Scientist: The target is the core-binding domain of the tyrosine recombinase XerC from Haemophilus influenzae: MLTALNRYWDYLRIERQMSPHTITNYQHQLDATIKILAQQDIHAWTQVTPSVVRFILAESKKQGLKEKSLALRLSALRRFLSFLV

The starting design is a 93-residue minibinder: SLPQLRNMKAIFEFFAEIEDSPVPKYFAKFLEAIIARIEAEGLTAGDPATREMLRLAVELGFDLDEAEENPDFSDATADAMLARTERKFDAVN

Predicted starting complex, target first:
């Protein structure tokens, strides 16, 4: 999981020239997502399915994330998954 | 692999249901077109045509996300970007 994330941070920094602030926010969200995935014994991005995304959303709500933070997490995850294609 | 692409398309279709952004819908539609061409032409994951089509999809997704941040963003902007990418996609051999 971390090797793919490290490639993604380099892509965002170098190719897309995203601000460090935006990258840091995405890092926080994807780090939290990895912890949620580990609760289900998911340790590879290839194990992610629509059901797994639904679980991430449900668990994030259970942990108390508000709508704005949920939207950020979903956007961060979606953008990363598009990079993995 | 084709199963992984189908899984990814399904994921982006789900994002289209739960996000206000039109971006996942356009991405899923483009993945659908790639899958159809792979099946019609009997391509594999290693084919240069497959790799170029996937590269175009990734670039479109990030370009759409970036464009959505612009206050001038509209459905017409997204349609134009999609149409330009589709022309490049159709040119892939």

Where do they meet?

Colleague: On a mostly helical surface. The binder's first helix covers a hydrophobic patch around target Pro50, Val53, Leu74, Leu77 and Leu81. Its second reaches Arg78, Ser82 and Val85, and its third brings acidic side chains to Arg16, Arg78 and Arg79. All structures and outcomes here are computational predictions, not measurements.

Scientist: If the binder carries Glu19Lys, does binding get stronger?

Colleague: No, it is predicted to weaken. Glu19, in a binder loop, forms a salt bridge with target Arg78 and touches Leu74. Lysine keeps neither contact, and its positive charge probably sits poorly beside the arginine.

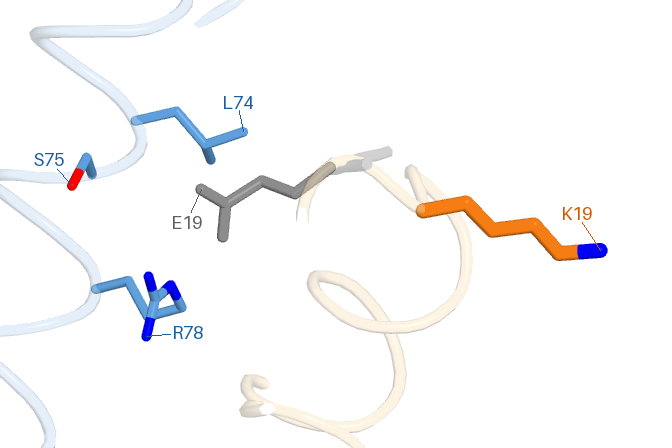
Binder Glu19Lys near target Leu74, Ser75 and Arg78, with the old side chain gray, the new one orange and target residues blue. In every panel, a dashed line is a polar contact in that particular model; the text follows the consensus of the predictions, so the two can differ.

Scientist: Does the Phe15Met variant bind less or more avidly than the starting design?

Colleague: Less avidly, by prediction. Phe15, on the first helix, nestles among target Val53, Leu74, Leu77, Arg78 and Leu81. Methionine loses Leu81, suggesting that a slim, flexible chain fills this space less well than a ring.

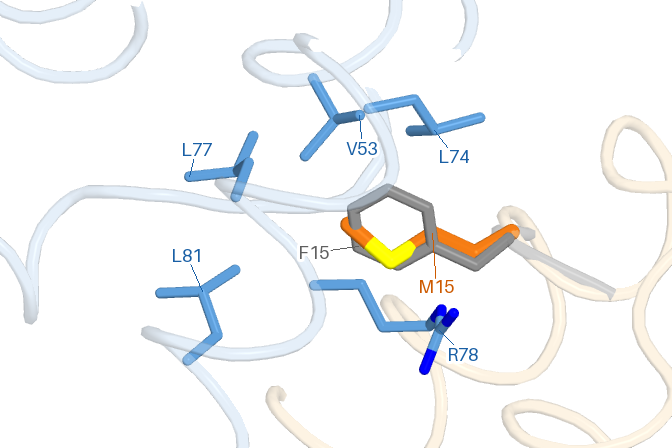
Phe15Met among target Val53, Leu74, Leu77, Arg78 and Leu81.

Scientist: How does Leu31Pro alter recognition of the target?

Colleague: Predicted recognition worsens sharply. Leu31 only grazes target Val85, yet with proline no reliable binding arrangement emerges. Proline lacks the backbone hydrogen a helix needs, so it probably disrupts the binder's second helix.

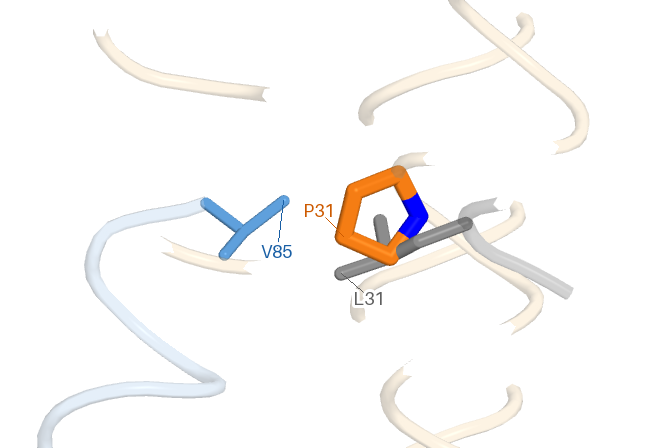
Leu31Pro near target Val85.

Scientist: What's the binding outcome of Phe15Ala?

Colleague: A predicted reduction. Alanine retains only target Leu74 from the ring's contacts. Binder Ile11 picks up Val53 and Leu81, but apparently cannot make up for the missing bulk.

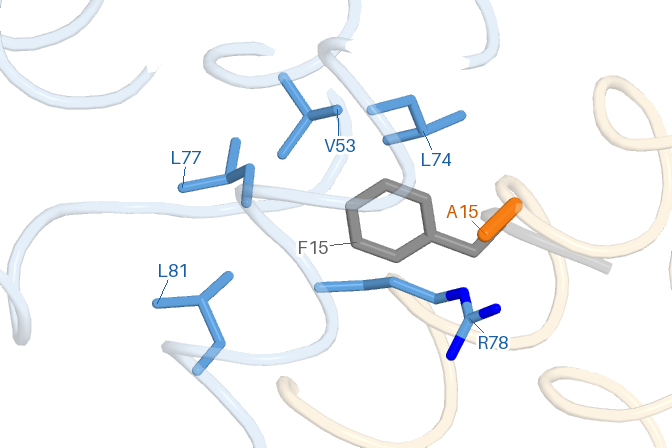
Phe15Ala with target Val53, Leu74, Leu77, Arg78 and Leu81.

Scientist: Would you estimate that Glu19Leu improves, impairs or maintains binding?

Colleague: It likely impairs it. Leucine still touches target Leu74 but gives up Arg78, and binder Ile18 loses Leu74. At least in the starting design, the salt bridge seems worth more than a hydrophobic side chain.

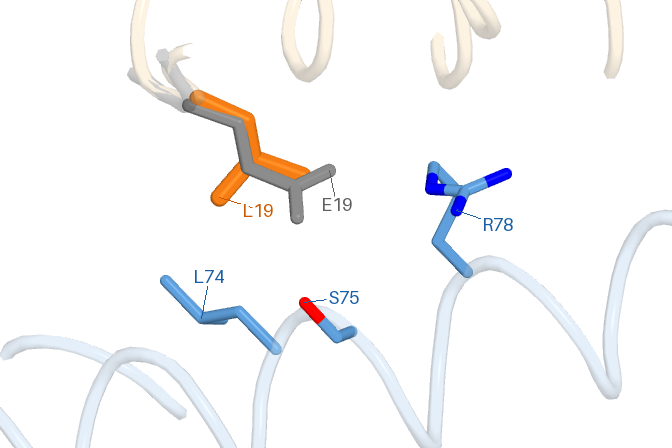
Glu19Leu near target Leu74, Ser75 and Arg78.

Scientist: How do you rate Glu86Leu: helps, hurts or neutral?

Colleague: It is predicted to help, and becomes the current lead. Neither side chain at this fourth-helix position holds a contact with the target, so the effect is presumably indirect. Binder Glu68 gains salt bridges to target Arg78 and Arg79, and Asp65 gains a backbone hydrogen bond with Arg79, while Phe62 loses Tyr8, Arg79 and Phe83. The third helix may be settling differently.

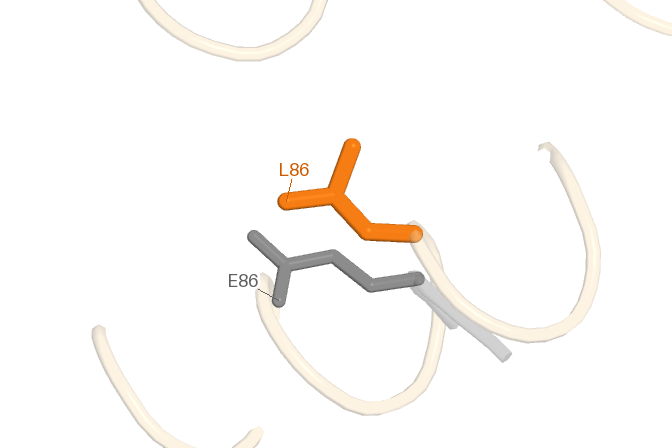
Glu86Leu, with no target residue close enough to draw.

Scientist: If the current lead carries Phe12Trp/Glu69Asp, does binding strengthen?

Colleague: No, the prediction is far weaker binding. On the first helix, tryptophan meets target Arg78, Leu81 and Ser82 just as phenylalanine does. On the third, aspartate keeps the salt bridge to Arg79. The contacts don't explain the drop, and neither replacement can be singled out.

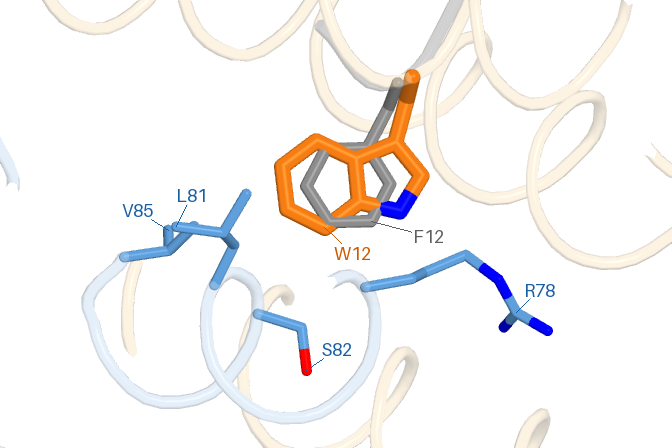
Phe12Trp beside target Arg78, Leu81, Ser82 and Val85.

Scientist: Does the Asp65Asn variant bind less or more avidly than the current lead?

Colleague: More avidly in the prediction, so it takes over as the current lead. This third-helix residue trades salt bridges with target Arg78 and Arg79 for hydrogen bonds to Arg78 and Ser82, keeping its packing and backbone hydrogen bond with Arg79. An amide both donates and accepts hydrogen bonds, which may suit a spot where nearby glutamates already supply negative charge.

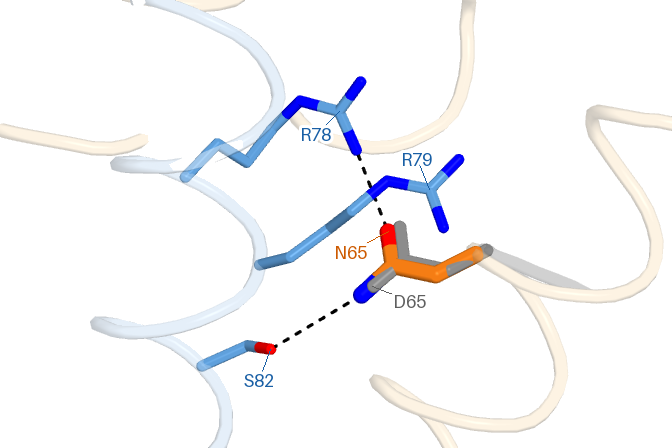
Asp65Asn with target Arg78, Arg79 and Ser82.

Scientist: How does Phe14Val alter recognition?

Colleague: Predicted recognition is essentially unchanged, so Phe14 stays. Valine keeps this first-helix position against target Val53 and Arg54 and adds Pro50. Binder Ile11 reaches Val53, Ile18 reaches Leu57 and Glu17 pairs with Arg54, while Asn7 loses Thr49. These shifts may offset the smaller side chain.

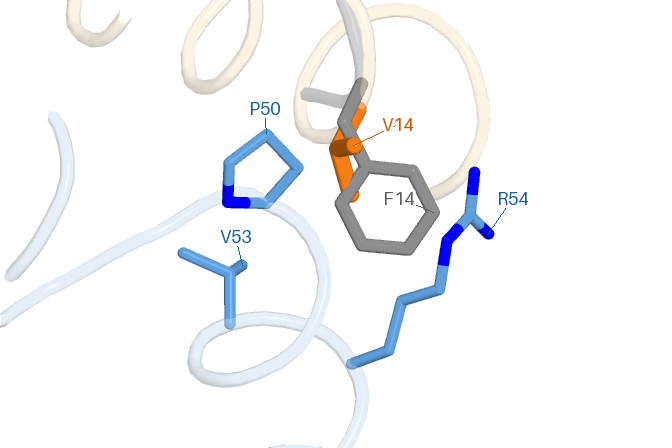
Phe14Val beside target Pro50, Val53 and Arg54.

Scientist: What's the outcome of Val58Phe?

Colleague: A reduction in predicted binding. Val58, on the third helix, rests against target Phe83. Phenylalanine keeps that contact and adds Tyr11, so the contacts alone don't account for the loss. The ring may be too bulky here.

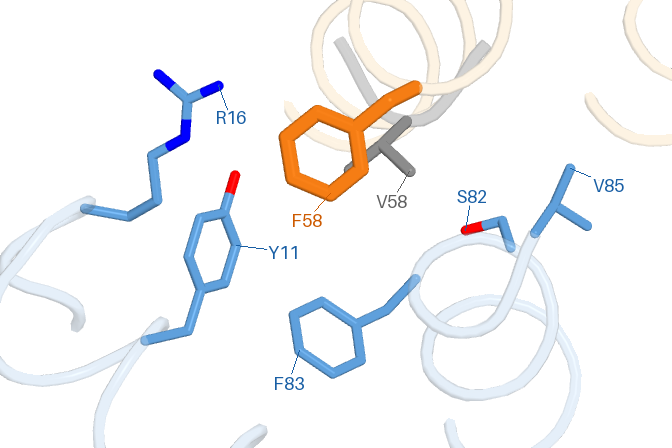
Val58Phe near target Tyr11, Arg16, Ser82, Phe83 and Val85.

Scientist: What's your estimate for Leu54Lys/Phe62Trp?

Colleague: It likely improves binding, and this variant is now the current lead. Both positions lie on the third helix. Residue 54 only brushes target Val85, before and after. Tryptophan keeps Phe62's contacts with Arg16 and Met18 and extends to Tyr11 and Leu12, while binder Met8 gains Leu81. The broader ring is a plausible cause, but the credit belongs to the pair.

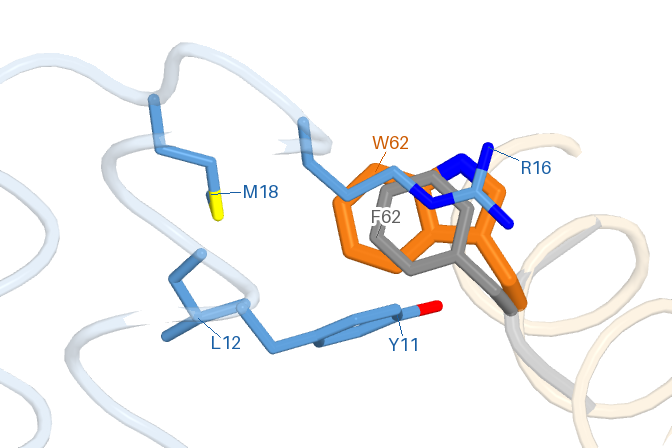
Phe62Trp against target Tyr11, Leu12, Arg16 and Met18.

Scientist: On this new lead, does Phe14Val help, hurt or come out neutral?

Colleague: Neutral, by prediction, and it isn't kept. Both side chains touch target Pro50, Val53 and Arg54, and the neighbouring binder residues adjust as before. This position doesn't seem to need a ring.

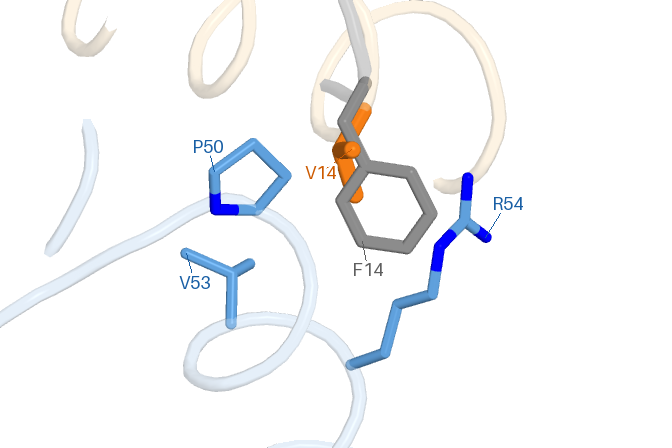
Phe14Val with target Pro50, Val53 and Arg54.

Scientist: Would Phe27Met/Ala57Val make binding stronger?

Colleague: No, it is expected to weaken greatly. Phe27, on the second helix, lies against target Ser82 and Val85, whereas methionine merely skims Ser82. Valine on the third helix meets Val85 more fully than alanine, but binder Met8 and Phe12 both lose Leu81. The packing around this patch may be disturbed, though either replacement could be responsible.

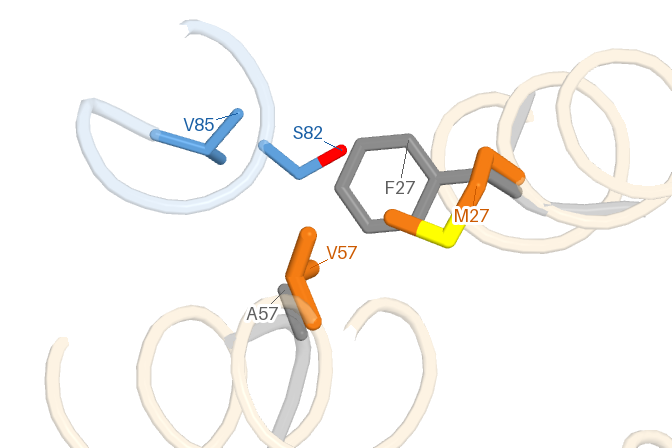
Phe27Met/Ala57Val near target Ser82 and Val85.

Scientist: Does the Phe12His variant bind less or more avidly than the current lead?

Colleague: About equally in the prediction, so Phe12 remains. Histidine still lies against target Arg78 and Leu81, and its contact with Ser82 becomes a hydrogen bond. That bond may compensate for a smaller, more polar ring.

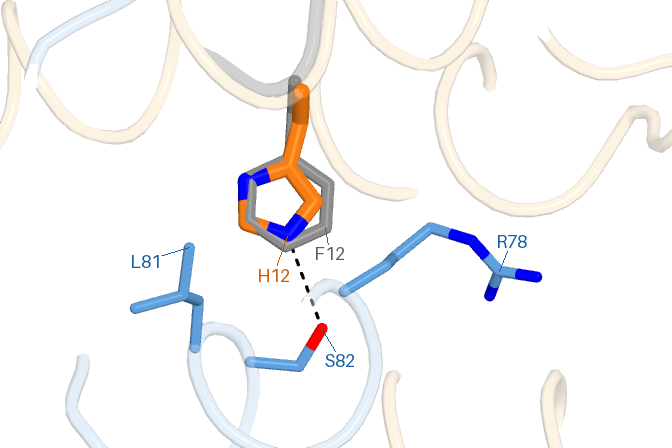
Phe12His beside target Arg78, Leu81 and Ser82.

Scientist: What does Glu68Gln do to recognition?

Colleague: Predicted recognition hardly changes, and the current lead stands. Glutamine gives up this third-helix residue's salt bridges to target Arg78 and Arg79 and only brushes them. Binder Glu19, Glu66 and Glu69 also pair with those arginines in the lead, which may make Glu68's charge dispensable.

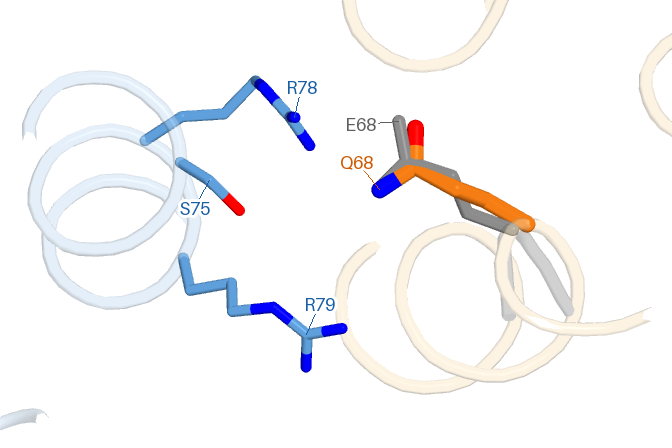
Glu68Gln near target Ser75, Arg78 and Arg79.

Scientist: And the binding outcome of Phe14Val/Glu19Leu?

Colleague: No meaningful shift is predicted, so neither is kept. Valine holds target Pro50, Val53 and Arg54, while leucine exchanges the Arg78 salt bridge for contact with Leu74. Glu19Leu is unfavorable in the starting design, so context seems to matter, though Phe14Val could be masking a cost.

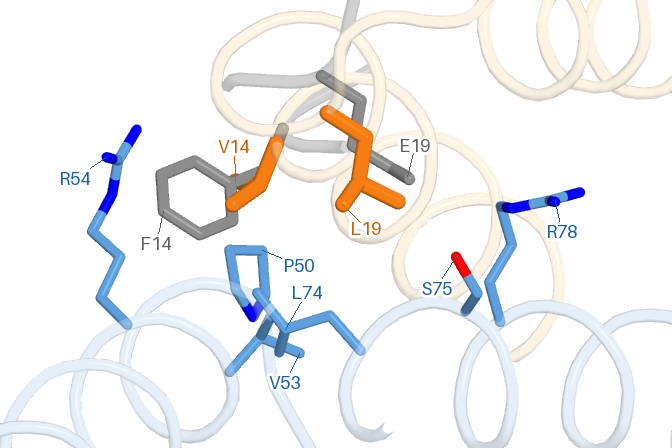
Phe14Val/Glu19Leu with target Pro50, Val53, Arg54, Leu74, Ser75 and Arg78.

Scientist: Do you expect Glu19Gly to improve, impair or maintain binding?

Colleague: It likely maintains it, and the current lead is unchanged. Glycine loses Arg78 and makes no lasting target contact. With no second replacement involved, this suggests the loop's salt bridge is now expendable, perhaps because binder Glu68 also engages Arg78.

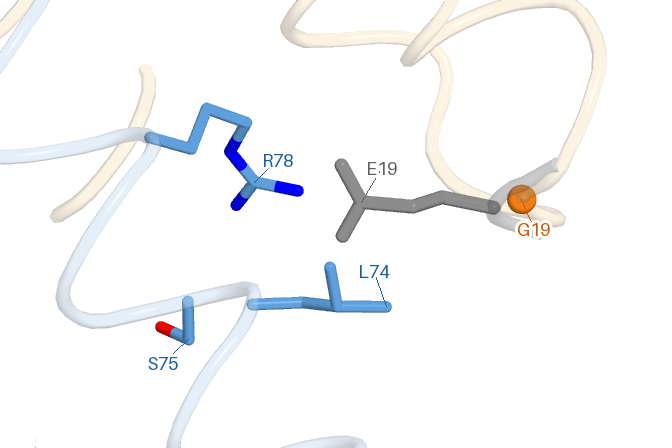
Glu19Gly near target Leu74, Ser75 and Arg78.

Scientist: Which design is best overall?

Colleague: The one carrying Leu54Lys/Phe62Trp/Asp65Asn/Glu86Leu, predicted to bind far better than the start, with a confidently modelled interface: SLPQLRNMKAIFEFFAEIEDSPVPKYFAKFLEAIIARIEAEGLTAGDPATREMKRLAVELGWDLNEAEENPDFSDATADAMLARTLRKFDAVN

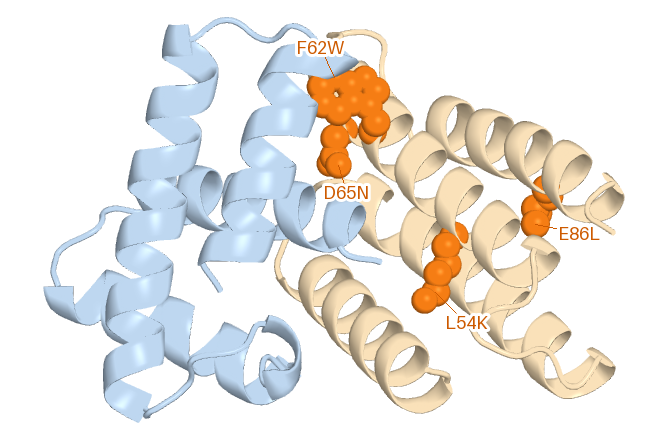
The final complex, with the target pale blue, the binder pale orange and side chains that differ from the start as orange spheres.

Scientist: So what does this target want from a binder?

Colleague: The predictions favor a large hydrophobic ring at binder position 15, facing target Val53, Leu77 and Leu81. They favor asparagine at 65, hydrogen bonding to Arg78 and Ser82, and tryptophan at 62 against Tyr11, Leu12, Arg16 and Met18, though that appears only alongside Lys54. Leucine is preferred to glutamate at 86, away from the interface.

Acidic partners suit target Arg78 and Arg79, but the final design can spare either Glu19 or Glu68. Binder position 14 tolerates valine, and 12 tolerates histidine.

The predictions argue against shrinking Phe15, putting a ring at 58, lysine at 19 or proline at 31, and against the pairs Phe12Trp/Glu69Asp and Phe27Met/Ala57Val.